User: The target is a Tox-PL-2 domain-containing protein from Cyanobacteriota.

Target sequence: MIETDFEIYLYLKIGGQLSTLSLDQSSLDEIREEIAKIASLYGVFQCVECSQAIKEFLTVKNVHGKQIKLDLERQDLPWSVIYDLRRQQQIATNGYHQGISITIDEQEIVFDNIDCSGVNRQEWLQNLTSPTLELGIGSFKIIEEEF

Starting minibinder: EEEEDETEEERRRRIERLVLEAWKRLILRSLRAVRDAAIEYLEALGRDEDAEEVRRVFREAKRRLDEHPEDFSGQRLDQGEYQEAIRRIVRRNQ

Predicted starting complex, target first:
């Protein structure tokens, strides 16, 4: 309870949004809940395993989506990490991250091992940074695969 | 144009230094954000001594960042000693 109160406070203080982007209830509510359960089984640095499990679940349910892979350019430089701004933590040490998106009520919602309950794609991308992105000398190469 | 006389190795080392400094700034911004949120939370509850302890934990973390930045990378950083130390202070006496 008290631990939860501070974690919520910290999340909101750093620029997180508690309810606005996830208030969009849809006909896929049951699917979204199952994705969150699946994603919650994976820790930081397990984005590949998490995405694979979500994709397999969605395939069984005949739900179409995208596998979205982020690959940081200039990985030849040191400190090629991906940093999550809302959680104030590094989520990748090799410049690589991925997630699964589905369209819910005309919005692309991305799920990964970090945002297990899903966030819209723009917010997902804007929340990730790296030293090279901060310097303006690199970018994410985005590779999408529909399924 | 000012860098035409620079060797490729010199240029690469200069860029690597800039990247390291950018990474340090990113981490420092993170340390400060967590510090400030914890202090605001604790002071709102009247726990001023705990807020001072958070400041001490931050100063040590900043010193480590300056001297051993590699301690803040990899699997250890995200649930690392700093954020856990802050959370431990917050949870105290609850």
């Amino acid at each position: 309870m008290i631990e939860t109160d501070f974690e919520i406070y910290l999340y909101l203080k750093i620029g997180g949004q508690l309810s606005t982007l996830s208030l969009d209830q849809s006909s896929l509510d049951e699917i979204r809940e199952e994705i969150a359960k699946i994603a919650s089984l994976y820790g930081v640095f397990q984005c590949v395993e998490c995405s694979q499990a979500i994709k397999e679940f969605l395939t069984v349910k005949n739900v179409h989506g995208k596998q979205i892979k982020l690959d940081l350019e200039r990985q030849d430089l040191p400190w090629s990490v991906i940093y999550d701004l809302r959680r104030q933590q590094q989520i990748a040490t090799n410049g690589y991250h991925q997630g699964i998106s589905i369209t819910i009520d005309e919005q692309e919602i991305v799920f990964d091992n970090i945002d297990c309950s899903g966030v819209n794609r723009q917010e997902w991308l804007q929340n990730l940074t790296s030293p090279t992105l901060e310097l303006g000398i690199g970018s994410f190469k985005i590779i999408e695969e529909e399924f | 144009e000012e860098e035409e006389d620079e060797t490729e190795e010199e240029r690469r080392r200069r860029i690597e230094r800039l990247v390291l400094e950018a990474w340090k700034r990113l981490i420092l911004r993170s340390l400060r954000a967590v510090r400030d949120a914890a202090i605001e939370y604790l002071e709102a509850l009247g726990r001023d001594e705990d807020a001072e302890e958070v400041r001490r934990v931050f100063r040590e973390a900043k010193r480590r960042l300056d001297e051993h930045p590699e301690d803040f990378s990899g699997q250890r950083l995200d649930q690392g000693e700093y954020q856990e130390a802050i959370r431990r202070i917050v949870r105290r006496n609850q």

Reply: All structures and effects on binding here are computed predictions, not measurements.

User: What does the first step, A22V, do?

Reply: Ala22, in the binder's first helix, rests against target Pro131 and Leu135. The predicted effect is positive, and A22V enters the parent sequence, the best design so far, on which each step builds. Valine keeps both contacts and reaches target Glu134, so its extra methyl groups probably fill this patch better.

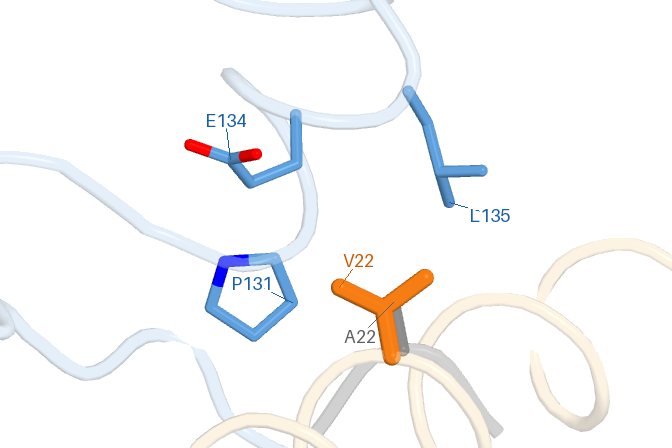
A22V beside target Pro131, Glu134 and Leu135, with the old side chain gray, the new one orange and target residues blue. The close-ups each come from a single predicted structure, whose polar contacts are dashed; some don't hold up in repeat predictions, and the text doesn't count them.

User: What about Q75L?

Reply: Gln75, in a binder loop, only grazes target Phe45 and Thr93. Predicted binding is weaker, so glutamine stays. Leucine settles against Thr93, but binder Trp23 loses its contact with target Val81 and its hydrogen bond to target Gln90, which may outweigh that gain.

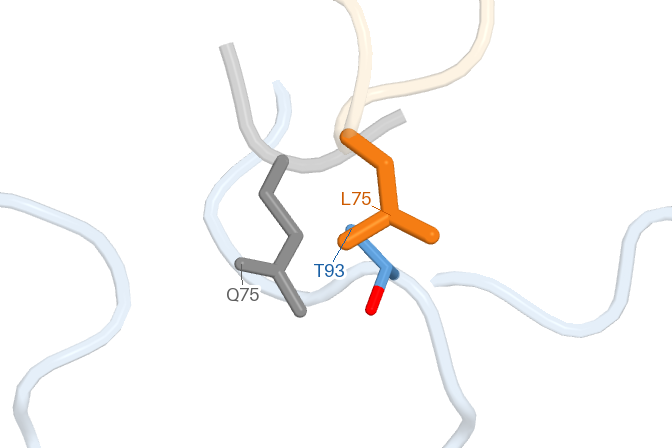
Q75L beside target Thr93.

User: And E16D?

Reply: Glu16, in the binder's first helix, lies against target Pro78. Predicted affinity falls sharply, and the replacement is dropped. Aspartate keeps the charge but is one carbon shorter and hardly reaches target Leu77 and Pro78, suggesting that length matters here.

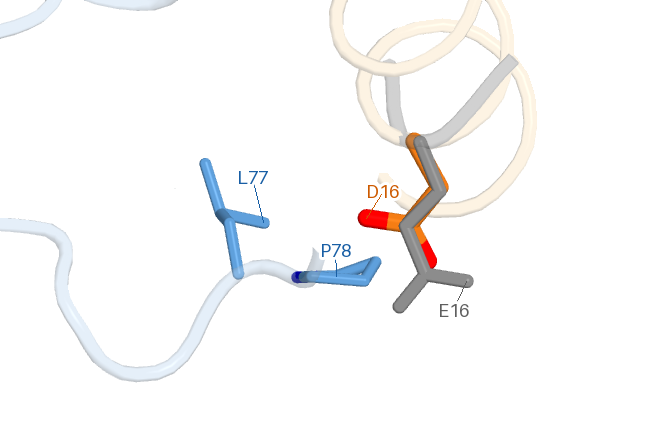
E16D with target Leu77 and Pro78.

User: How does R12N fare?

Reply: Arg12, a turn earlier, forms a salt bridge with target Asp76 and hydrogen-bonds to its backbone, but also sits near the positive target Arg74. The replacement is predicted to be neutral and is not kept. Asparagine makes no lasting contact, so lost attraction and relieved repulsion may cancel.

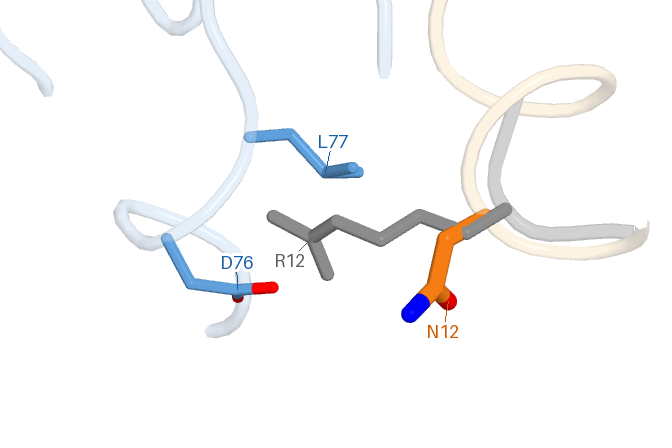
R12N with target Asp76 and Leu77.

User: What happens with V34F, I39V and D78G together?

Reply: In the binder's first helix, Val34 brushes target Leu10 and Ile14, while Ile39 has no steady partner, nor does binder loop residue Asp78. Predicted binding is about the same, so the parent sequence stands. Phe34 nestles against target Phe6 and Leu10, but contacts disappear elsewhere, and the replacements may offset one another.

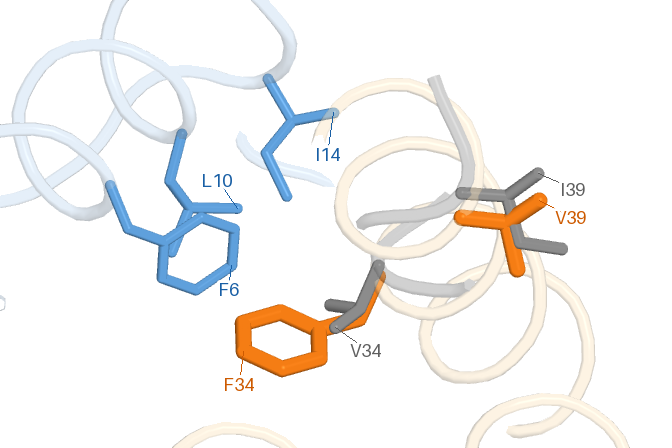
V34F and I39V, shown with target Phe6, Leu10 and Ile14.

User: And V34F alone?

Reply: Again binder Val34 starts just within reach of target Leu10 and Ile14. This step is predicted to stabilize the complex, and V34F is carried forward. The ring meets target Phe6 and Leu10, probably burying hydrophobic surface that valine leaves open. By inference, I39V, D78G or both mask this benefit in the previous step.

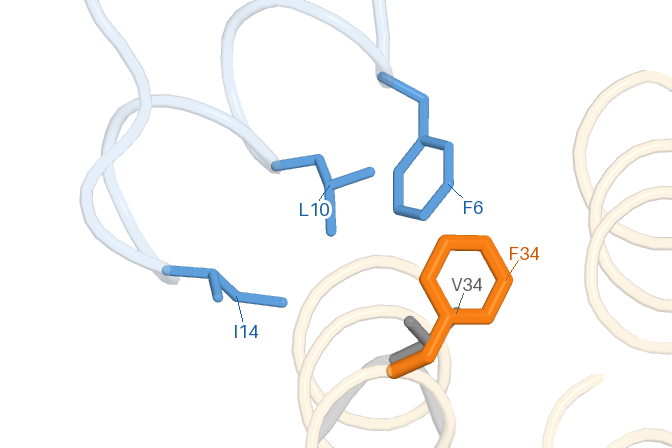
V34F with target Phe6, Leu10 and Ile14.

User: What does Y41W do?

Reply: Tyr41, late in the binder's first helix, lies against target Phe6 and Tyr9 and hydrogen-bonds to the backbone of target Thr4. The predicted effect is strongly negative, so tyrosine remains. Tryptophan touches target Asp5, Phe6 and Tyr9, but the hydrogen bond is gone and binder Phe34 loses Phe6. The larger ring may disturb this aromatic cluster.

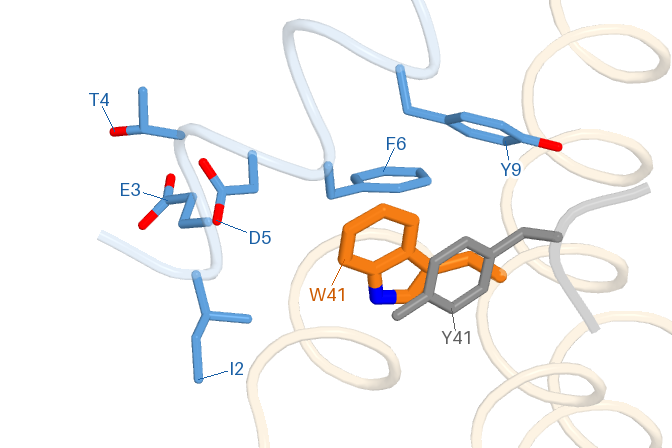
Y41W with nearby target residues including Thr4, Asp5, Phe6 and Tyr9.

User: What about E49D, S73V and L77E?

Reply: Binder Ser73, in the loop, touches target Trp79; binder Leu77 nearby and Glu49 in the second helix have no steady target contact. Predicted binding is much weaker, and the set is discarded. Val73 adds target Thr93 and Glu77 meets target Gln89, but hydrogen bonds from binder Trp23 to target Gln90 and from binder Ser30 to target Tyr83 vanish. Those losses may contribute, though no single replacement can be blamed.

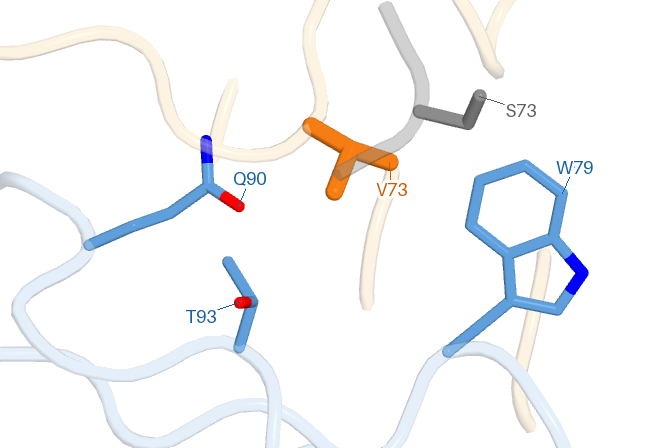
S73V with target Trp79, Gln90 and Thr93.

User: And L18E, A33V and Q75L?

Reply: In the binder's first helix, Leu18 touches target Leu135 and Ala33 touches target Gln88; binder Gln75 skims target Gln90 and Thr93. The combination is predicted to be highly deleterious and is dropped. Val33 now meets target Ile14, and Leu75 target Phe45. Glu18 holds a charge against the hydrophobic Leu135, a plausible cost, and Q75L is already unfavorable alone in an earlier parent sequence.

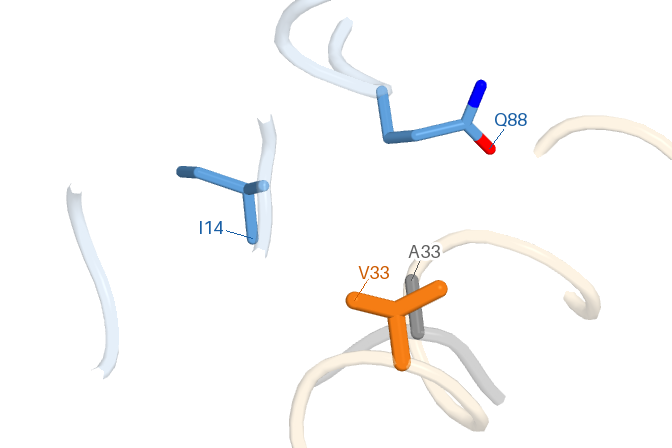
A33V with target Ile14 and Gln88.

User: How do W23F, A33V and E49D fare?

Reply: Trp23, in the binder's first helix, contacts target Trp79, Val81 and Pro131 and hydrogen-bonds to target Gln90. Binder Ala33 touches target Gln88, and binder Glu49 has no lasting partner. Predicted affinity rises, so all three join the parent sequence. Phe23 keeps Trp79 and Val81, Val33 keeps Gln88, and Asp49 stays unengaged. The backbones of binder Phe72 and Gly74 now hydrogen-bond to Gln90. Perhaps the smaller ring lets the loop settle there, although its contribution is not isolated.

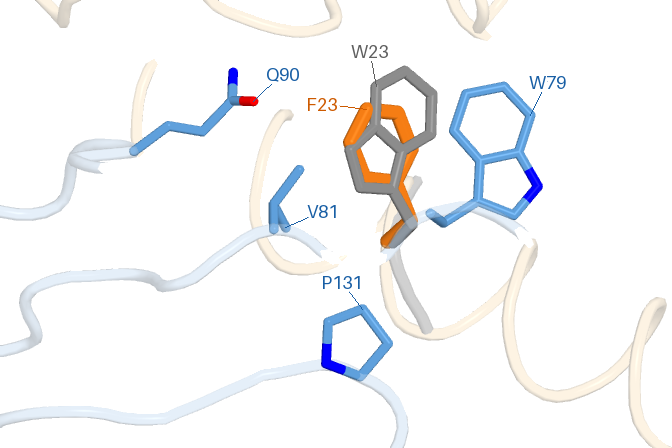
W23F with target Trp79, Val81, Gln90 and Pro131.

User: What happens with S73A and Q75T?

Reply: Binder Ser73 now only brushes target Val81, Gln90 and Thr93, while the backbone of binder Gln75 hydrogen-bonds to Gln90. The pair is predicted to destabilize the complex greatly, and neither is kept. Ala73 touches target Trp79 and Thr75 touches target Phe45, but binder Leu26 loses its backbone hydrogen bond to target Tyr83, and binder Phe34 leaves target Phe6. The altered loop may shift how the helix sits.

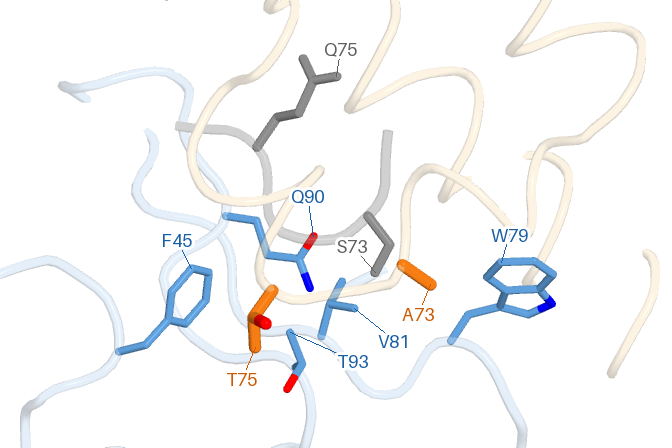
S73A and Q75T with target Phe45, Trp79, Val81, Gln90 and Thr93.

User: What about I39V with S73V?

Reply: Binder Ile39 has no steady target contact, and binder Ser73 has only those glancing ones. The pair is predicted to be beneficial, and both are carried forward. Val73 lies against target Trp79 and Thr93, binder Ser30 regains its hydrogen bond to target Tyr83, and binder Val19 reaches target Thr132. Val39 remains unengaged, so better loop packing is a plausible reason, though neither replacement is tested alone.

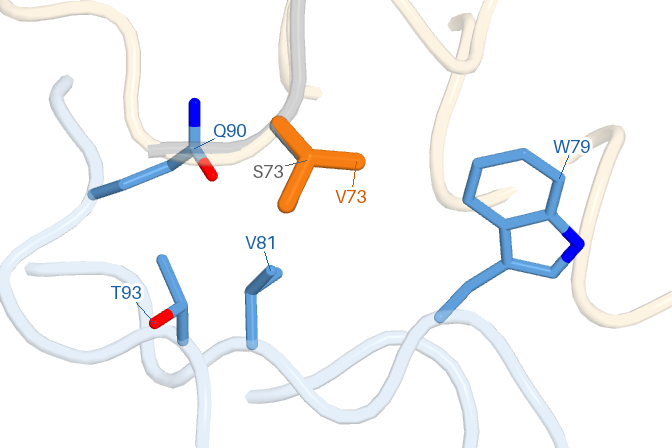
S73V with target Trp79, Val81, Gln90 and Thr93.

User: And F34P with F72M?

Reply: Binder Phe34 covers target Phe6 and Leu10, and binder Phe72 hydrogen-bonds through its backbone to target Gln90. Predicted affinity falls steeply, so the parent sequence stands. Met72 preserves that bond, whereas Pro34 loses both contacts. Proline also lacks the amide hydrogen a helix needs, making it the likelier cause.

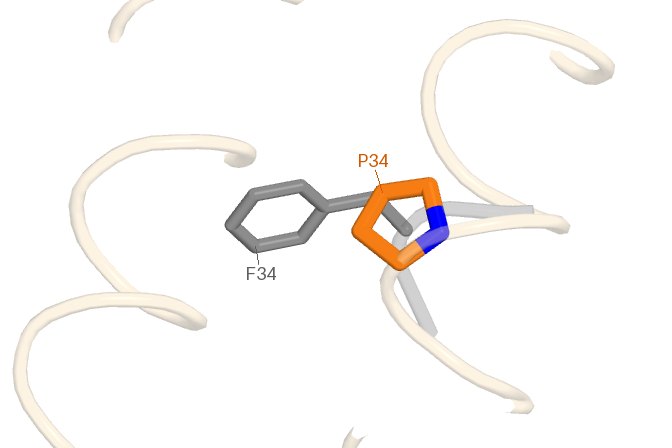
F34P, with the old binder laid onto the new pose and no target residue close enough to draw.

User: What does A44R do?

Reply: Ala44, late in the binder's first helix, has no lasting target contact. Predicted affinity is essentially unchanged, and alanine stays. Arginine reaches target Tyr9, but fixing such a flexible side chain in place may cost as much as the contact gains.

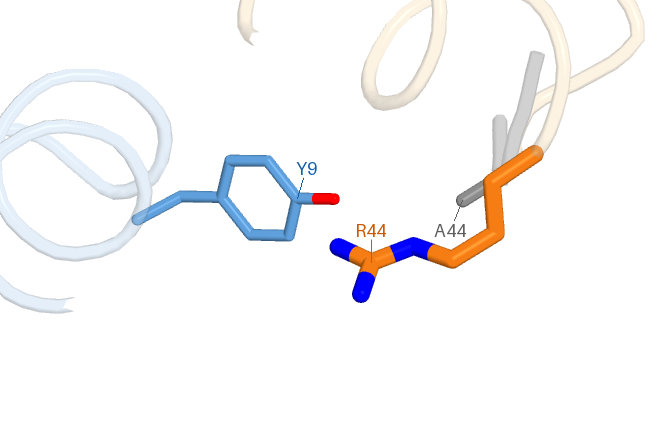
A44R beside target Tyr9.

User: And A44R with L77E?

Reply: Binder Ala44 is unengaged, but in this parent sequence binder Leu77 rests against target Ile14, Gln88 and Gln89, with a backbone hydrogen bond to Gln89. Predicted binding is far weaker, and both are discarded. Arg44 again touches target Tyr9, while Glu77 retains only packing against Gln89. Since A44R alone is neutral, the likely cause is L77E, which puts a charge where leucine supplies nonpolar contact.

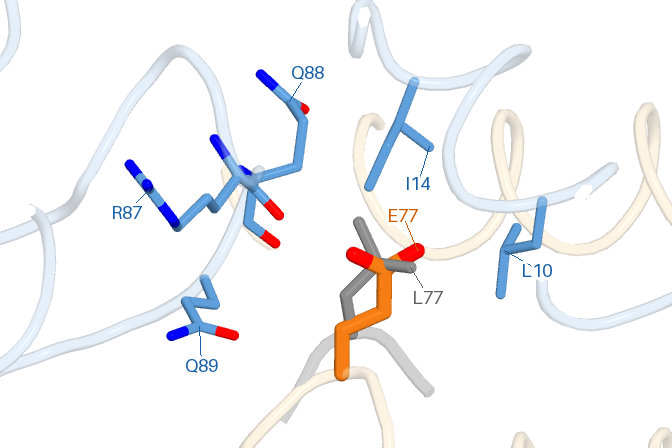
L77E with target Leu10, Ile14, Arg87, Gln88 and Gln89.

User: Which design is best overall, and what does this target want?

Reply: The best carries A22V, W23F, A33V, V34F, I39V, E49D and S73V. Its predicted binding is far stronger than the starting design's, and its interface is modelled with confidence.

Final sequence: EEEEDETEEERRRRIERLVLEVFKRLILRSLRVFRDAAVEYLEALGRDDDAEEVRRVFREAKRRLDEHPEDFVGQRLDQGEYQEAIRRIVRRNQ

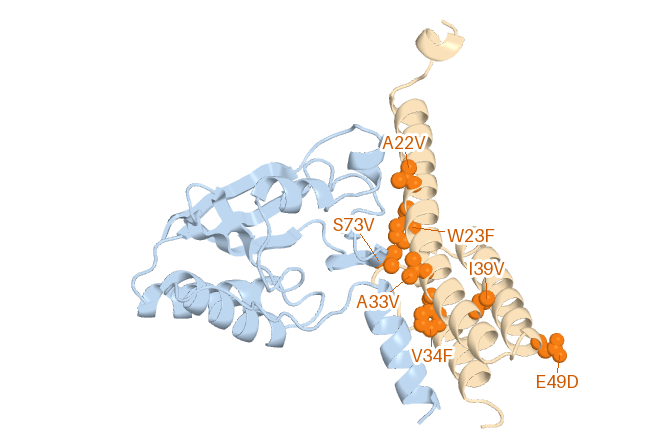
The whole final complex, with the target pale blue, the binder pale orange and side chains that differ from the start as orange spheres.

The predictions favor a long binder helix spanning two largely hydrophobic patches. At one, binder Val22 meets target Pro131 and Leu135, while the aromatic Phe23 meets target Trp79 and Val81. At the other, binder Phe34 and Tyr41 set their rings against target Phe6, Tyr9 and Leu10. Binder position 16 favors glutamate's reach toward target Pro78.

In the binder loop, the favored arrangement has a compact hydrophobic side chain at 73, leucine at 77, and backbone hydrogen bonds to target Gln89 and Gln90.

The predictions argue against aspartate at binder position 16, tryptophan at 41 and leucine at 75, and, from combined replacements, against proline at 34 and glutamate at 77. An added contact, as at 44, need not help, and it is most promising when the existing aromatic packing largely survives.